Researcher: The target is a DUF1499 domain-containing protein: MLLALVFTAPGAARASLLHLEGAPPPDLGLHQEHISPCPSPAHCAREDWSVTNPAAALEKLLPAVLALEGIEIVETGSGYIHATATSRIFGFVDDLELHAAAADGVIEARSLSRVGDSDLGVNGRRLATLRRALEAA

The starting binder is a nanobody: DVQLVESGGGLVQPGGSLRLSCAASESISSIPLMAWYRQGPGEQRELVAVILSDGKTIYADSVKGRFTISRDNAKNMVYLLMSNLRPEDTAVYYCNRGNRRPWGQGTQVTVSS

Structure prediction before any mutation:
């Protein structure tokens, strides 16, 4: 019996020329009303930002999210935003989550890369950009 | 991937009006938000208006009170009604589900006397 090997072409799934997609993390979304912790600090950043009115602050932050390169909004609602950030050339995907945790008086923020052992500081810089935009608002 | 095609641009006098259209190739009822951006000569692309799936809208300060974003889920259309147009509104206008490739060809709006 001859077993035929089927290879999936690198470009079979994508519009990006050099796109290296990963699977969505299994811990996306709210779990017990909170964004998940970082599974590893090497390719993830997580911050809590103290604010007076988390729901209103999250709405004011949305233009700053949309100013980030490669953003697509995947989900909004109930004080939660999930977006993907896709890099221009290689198509790496990071998942950005923002949550208005009203009971705690904070916006919870996480930025997590789908693939790679290191994010080269990208996730931390993304959160720093959004935190500065929030402080300026 | 949803394909987005912009149309409705043109040449208008200052104070005039135009309605831009963004036609989507698939249902937009499940898309969390749609946005209009514009890029003037030598400028970076900037956010103009946002509409969320629940109908909530957000505008850039420079267009508040003059521009209205709307969506028609039944027709898979997003609109930008532009009133009281000024020369500084001259740009190529784009619609997008975020701030991400691919971008359409856009539609040129030119406001000139």
């Amino acid at each position: 019996m001859l077993l035929a090997l089927v290879f999936t072409a690198p470009g079979a799934a994508r519009a990006s020329l050099l796109h290296l997609e990963g699977a969505p993390p299994p811990d996306l979304g709210l779990h017990q009303e909170h964004i998940s912790p970082c599974p590893s600090p090497a390719h993830c950043a997580r911050e809590d930002w103290s604010v007076t009115n988390p729901a209103a602050a999250l709405e004011k932050l949305l233009p700053a999210v949309l100013a980030l390169e490669g953003i697509e909004i995947v989900e909004t609602g109930s004080g939660y935003i999930h977006a993907t950030a896709t890099s221009r050339i290689f198509g790496f995907v990071d998942d950005l989550e923002l949550h208005a945790a009203a009971a705690d008086g904070v916006i919870e923020a996480r930025s997590l890369s789908r693939v790679g052992d290191s994010d080269l500081g990208v996730n931390g810089r993304r959160l720093a950009t959004l935190r500065r935009a929030l402080e300026a608002a | 991937d949803v394909q987005l095609v912009e149309s409705g641009g043109g040449l208008v006098q200052p104070g005039g009006s135009l309605r831009l259209s963004c036609a989507a190739s698939e249902s937009i009822s499940s898309i969390p938000l749609m946005a209009w951006y514009r890029q003037g000569p030598g400028e970076q692309r900037e956010l103009v208006a946002v509409i969320l799936s629940d109908g909530k809208t957000i505008y850039a300060d420079s267009v508040k009170g003059r521009f209205t974003i709307s969506r028609d889920n039944a027709k898979n259309m997003v609109y930008l009604l532009m009133s009281n147009l000024r020369p500084e509104d001259t740009a190529v206008y784009y619609c997008n589900r975020g701030n991400r490739r691919p971008w359409g060809q856009g539609t040129q709006v030119t406001v000139s006397s």

Where do they meet?

Modeller: The structures and binding changes here are all predictions, not measurements. Numbering is sequential along each chain, not an antibody scheme.

The site spans a target helix and a neighbouring strand. Binder Leu33, Leu47, Val50 and Ile58 cover the helix around target Leu62, Pro63 and Leu66, while binder Pro32 rests on the strand. In the binder's CDR3 loop, Asn99 hydrogen-bonds to the target backbone, and Arg97 and Arg100 form salt bridges with target Glu72.

Researcher: As a first step, would P32R with R101M make binding worse or better?

Modeller: Far worse, by prediction. Binder Pro32 lies against target Ile73, Val74 and Glu75, and binder Arg101 sits near the like charge of target Arg88. The variant cannot be placed reliably, and neither substitution can be blamed alone.

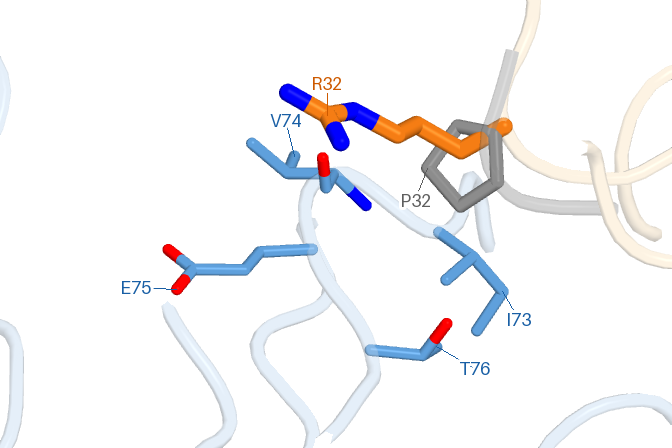
P32R beside target Ile73, Val74, Glu75 and Thr76, with the old side chain gray, the new one orange and target residues blue. Each close-up shows one of several predicted models, with close polar atoms joined by dashes; the description keeps to bonds found in a majority of the models.

Researcher: Where does L52S with R101T stand relative to the parent sequence?

Modeller: Far behind in predicted binding. Binder Leu52 only grazes target Leu62, and threonine removes a positive charge near target Arg88. No dependable complex emerges, and the old contacts don't explain so large a loss.

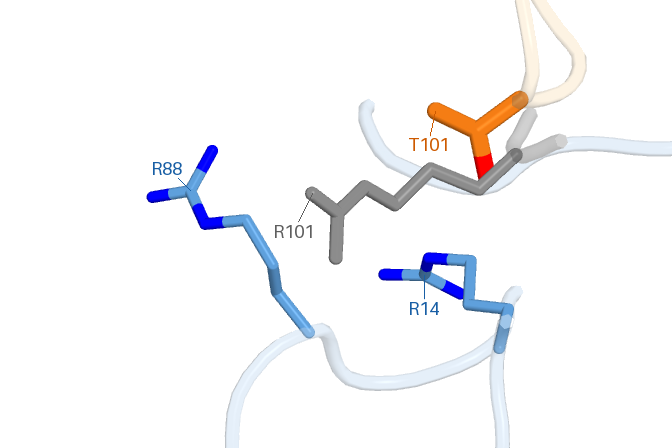
R101T with target Arg14 and Arg88.

Researcher: Is binding impaired by R97W?

Modeller: Yes, it is predicted to weaken. The salt bridge to target Glu72 gives way to a neutral ring that just brushes target Glu72 and Ile73. Nearby contacts shift too, with binder Tyr37 and Val50 losing their hold on target Leu66.

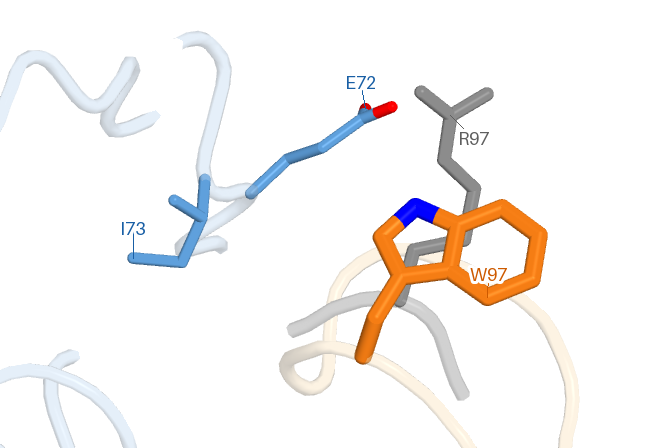
R97W with target Glu72 and Ile73.

Researcher: Would L33G with S53N hurt or help?

Modeller: The pair is predicted to help, so this becomes the parent sequence. Glycine gives up leucine's packing against target Leu62, Leu66 and Ile73, and binder position 53 makes no lasting contact either way. However, binder Ile58 gains packing against target Pro63, as do binder Arg97 and Arg100 against target Glu72. Less bulk may let the binder settle differently, though this step doesn't separate the two substitutions.

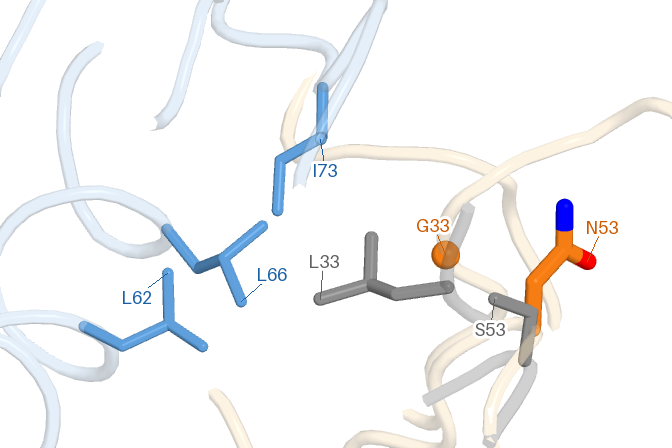
L33G and S53N with target Leu62, Leu66 and Ile73.

Researcher: How does P32K compare with that new parent sequence?

Modeller: It is computed to fall far behind. Lysine still lies against target Ile73 and Val74, while binder Arg100 loses its packing on target Glu72. The contacts explain little; perhaps proline's rigid ring helps shape CDR1.

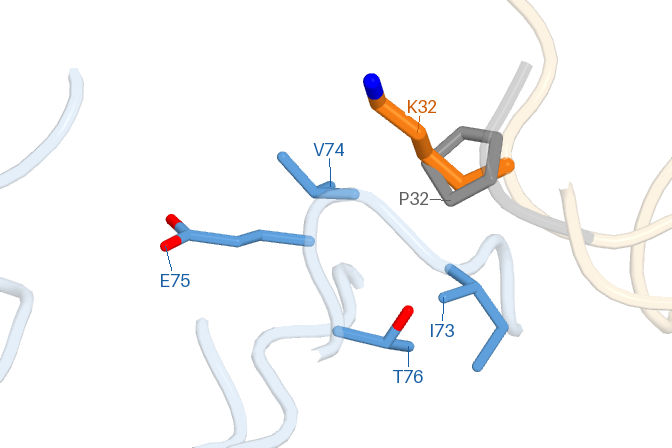
P32K with target Ile73, Val74, Glu75 and Thr76.

Researcher: Does R100Y impair binding?

Modeller: Yes, severely, in the prediction. Binder Arg100 lies along target Gly70 and pairs with target Glu72, whereas the variant has no trustworthy placement. Tyrosine's lack of positive charge is a plausible cause.

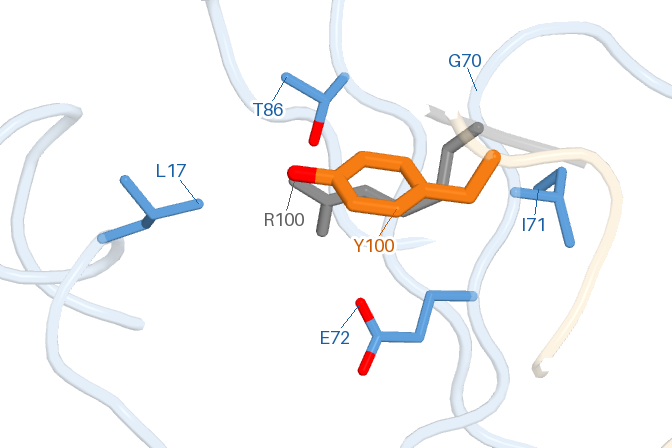
R100Y with target Gly70, Ile71, Glu72 and Thr86.

Researcher: Would N99D make binding worse or better?

Modeller: Much worse, as modelled, with no convincing bound arrangement. Binder Asn99 hydrogen-bonds to the backbone of target Ala67 and Leu68. Aspartate has a similar shape but lacks the amide's hydrogen-bond donor, so it probably faces backbone oxygens with an unwelcome negative charge.

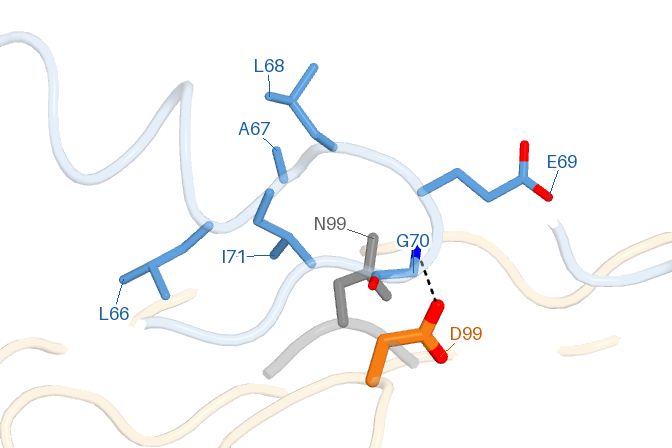
N99D with target Leu66 through Ile71.

Researcher: Where does R97Y stand against the parent sequence?

Modeller: Far behind, by prediction, and its position on the target is uncertain. Like tryptophan, tyrosine cannot replace the salt bridge to target Glu72, suggesting that bulk alone is insufficient.

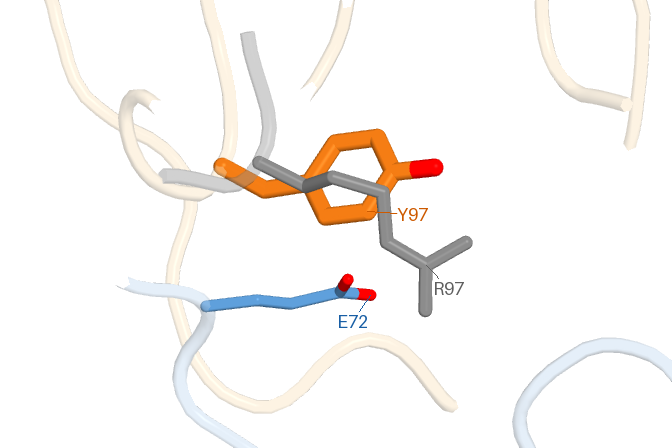
R97Y with target Glu72.

Researcher: Is binding impaired by R101D?

Modeller: No, predicted binding is about the same, and the parent sequence stays. Aspartate turns a like-charge encounter with target Arg88 into a salt bridge, but binder Arg100 loses packing against target Glu72. These may cancel, or the new bridge may barely repay the cost of shedding water.

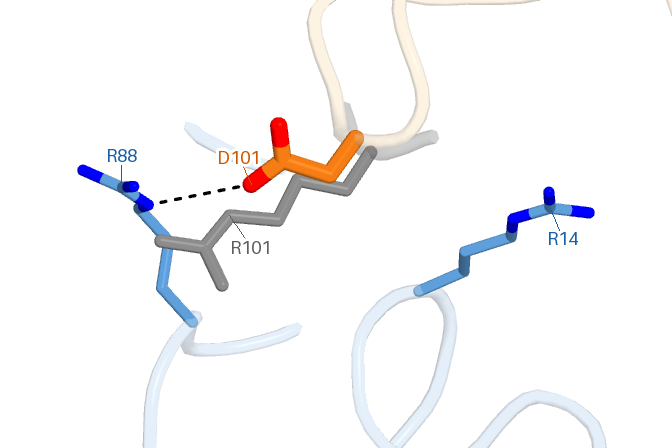
R101D with target Arg14 and Arg88.

Researcher: Would R97N weaken or strengthen binding?

Modeller: It is expected to weaken it greatly, leaving no reliable complex. Asparagine is polar, but probably too short, as well as uncharged, to replace arginine against target Glu72.

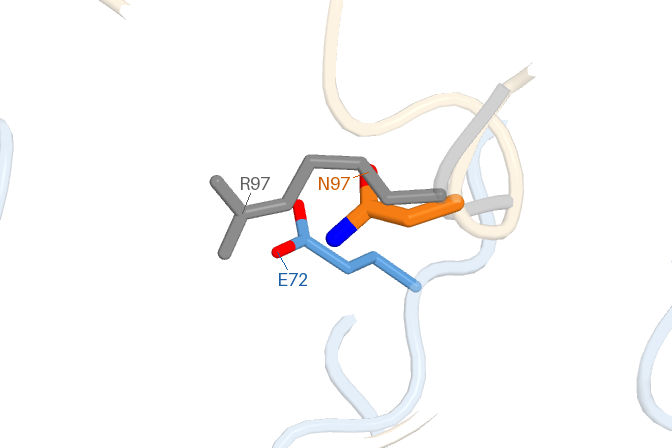
R97N laid onto the parent sequence's pose, with target Glu72.

Researcher: Where does G98R stand?

Modeller: Far behind the parent sequence, as computed. Binder Gly98 only skims target Ile71 and Glu72, and the variant finds no clear placement. There may be no room for a long side chain, or the loop may need glycine's backbone freedom.

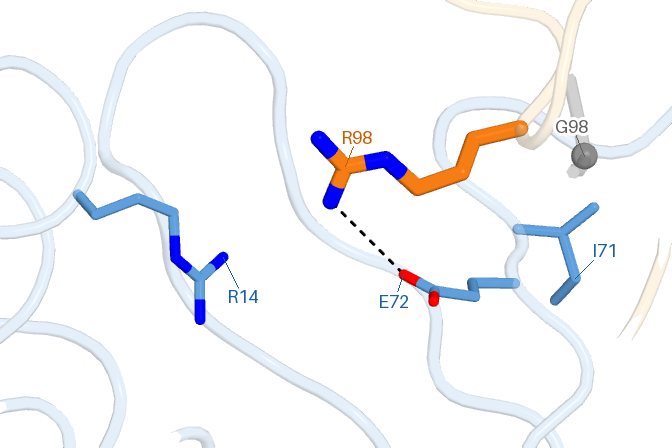
G98R with target Arg14, Ile71 and Glu72.

Researcher: Does G98E impair binding?

Modeller: Yes, the predicted loss is large, and the bound arrangement is again unresolved. Since both charges fare badly beside target Ile71 and Glu72, size or loop shape is the likelier explanation.

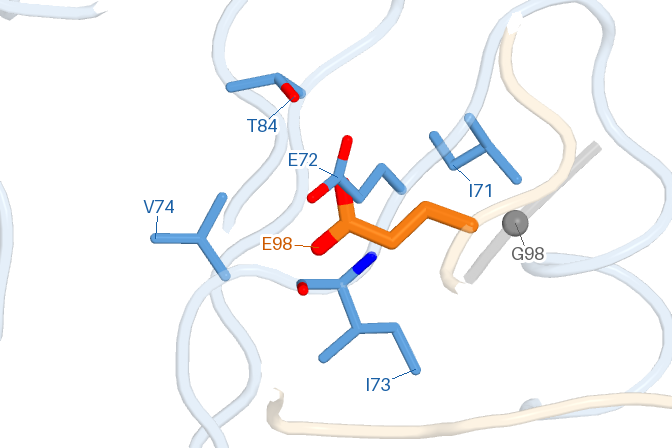
G98E laid onto the parent sequence's pose, with target Ile71 through Val74 and Thr84.

Researcher: Would N99S with R100G be worse or better?

Modeller: Far worse in predicted binding, with no credible placement. The pair removes both the amide that bonds to target Ala67 and Leu68 and a charge that pairs with target Glu72. Either loss could be responsible.

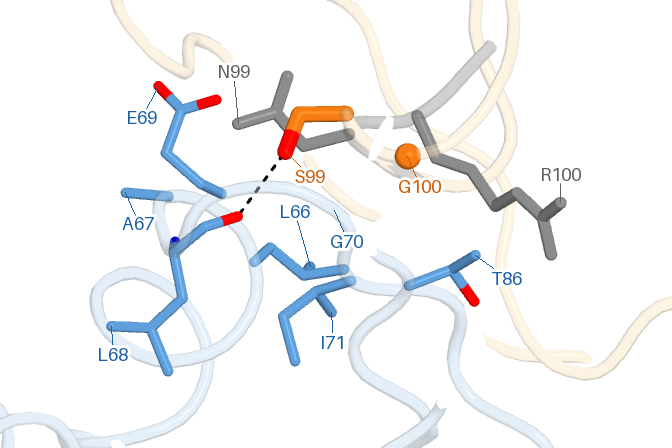
N99S and R100G with target Leu66 through Ile71 and Thr86.

Researcher: How does R97N with R101W compare with the parent sequence?

Modeller: It is predicted to trail badly. The arginines facing target Glu72 and Arg88 both go, and the new contacts cannot be trusted. R97N alone already does comparable harm, so this says little about tryptophan.

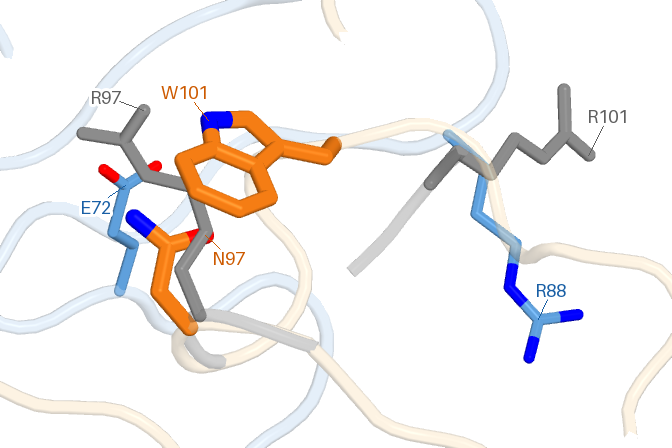
R97N and R101W laid onto the parent sequence's pose, with target Glu72 and Arg88.

Researcher: Is binding impaired by G33A?

Modeller: Not at all; predicted binding improves, and this becomes the parent sequence. Where glycine makes no lasting contact, alanine's methyl group meets target Ile73. It seems to recover hydrophobic packing without leucine's bulk.

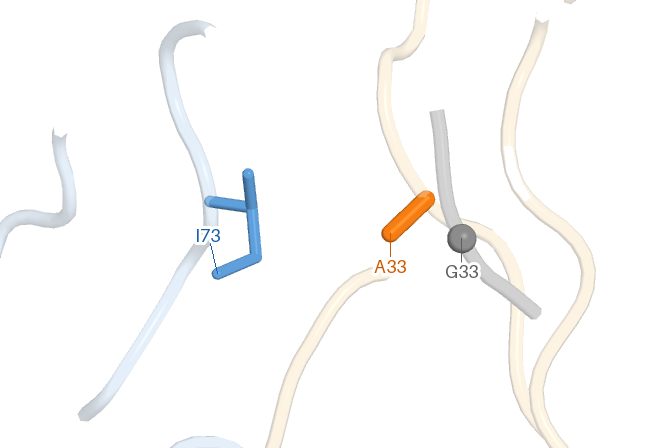
G33A with target Ile73.

Researcher: Would I58M with R100Y make binding worse or better?

Modeller: Worse, by prediction, so neither is kept. Methionine covers target Leu62 and Pro63 as isoleucine does. Tyrosine keeps the packing against target Gly70 and Glu72 but trades the salt bridge for a hydrogen bond, and binder Arg97 loses packing on that glutamate. Lost charge would fit the earlier R100Y result, though methionine's share is unknown.

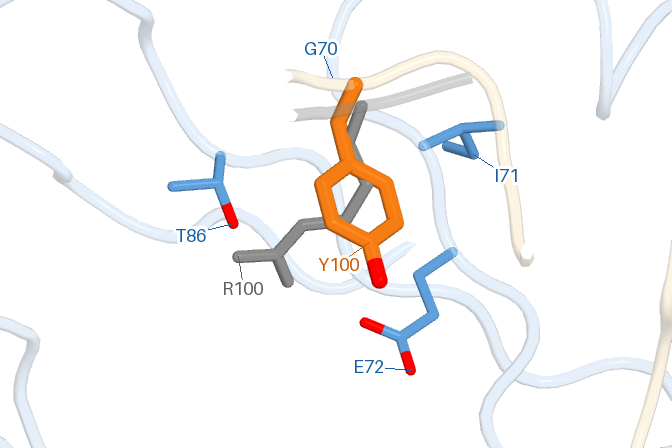
R100Y with target Gly70, Ile71, Glu72 and Thr86.

Researcher: Which design comes out best overall?

Modeller: The one carrying L33A and S53N relative to the start, which it beats in predicted binding, with a confidently modelled interface: DVQLVESGGGLVQPGGSLRLSCAASESISSIPAMAWYRQGPGEQRELVAVILNDGKTIYADSVKGRFTISRDNAKNMVYLLMSNLRPEDTAVYYCNRGNRRPWGQGTQVTVSS

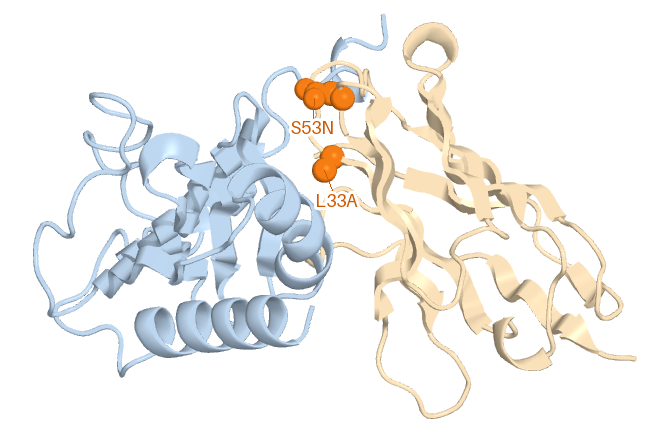
The final complex, with the target pale blue, the binder pale orange and the side chains changed by L33A and S53N as orange spheres.

Researcher: What does this target want from a binder?

Modeller: The predictions favor a CDR3 with Arg97 and Arg100 pairing with target Glu72, a compact Gly98, and Asn99 hydrogen-bonding to the target backbone. In CDR1, they favor Pro32 and a small hydrophobic Ala33 against target Ile73. Binder position 101 tolerates aspartate without clear gain, and the contribution of binder Asn53 is unknown.

On the helix, binder Leu47, Val50, Leu52 and Ile58 supply hydrophobic cover, binder Tyr37 bonds to the backbone of target Leu66, and binder Lys56 pairs with target Glu59, though no step varies any of these alone. The predictions argue against neutral replacements for binder Arg97 or Arg100, large charged side chains at binder positions 32 and 98, and giving up the amide of binder Asn99.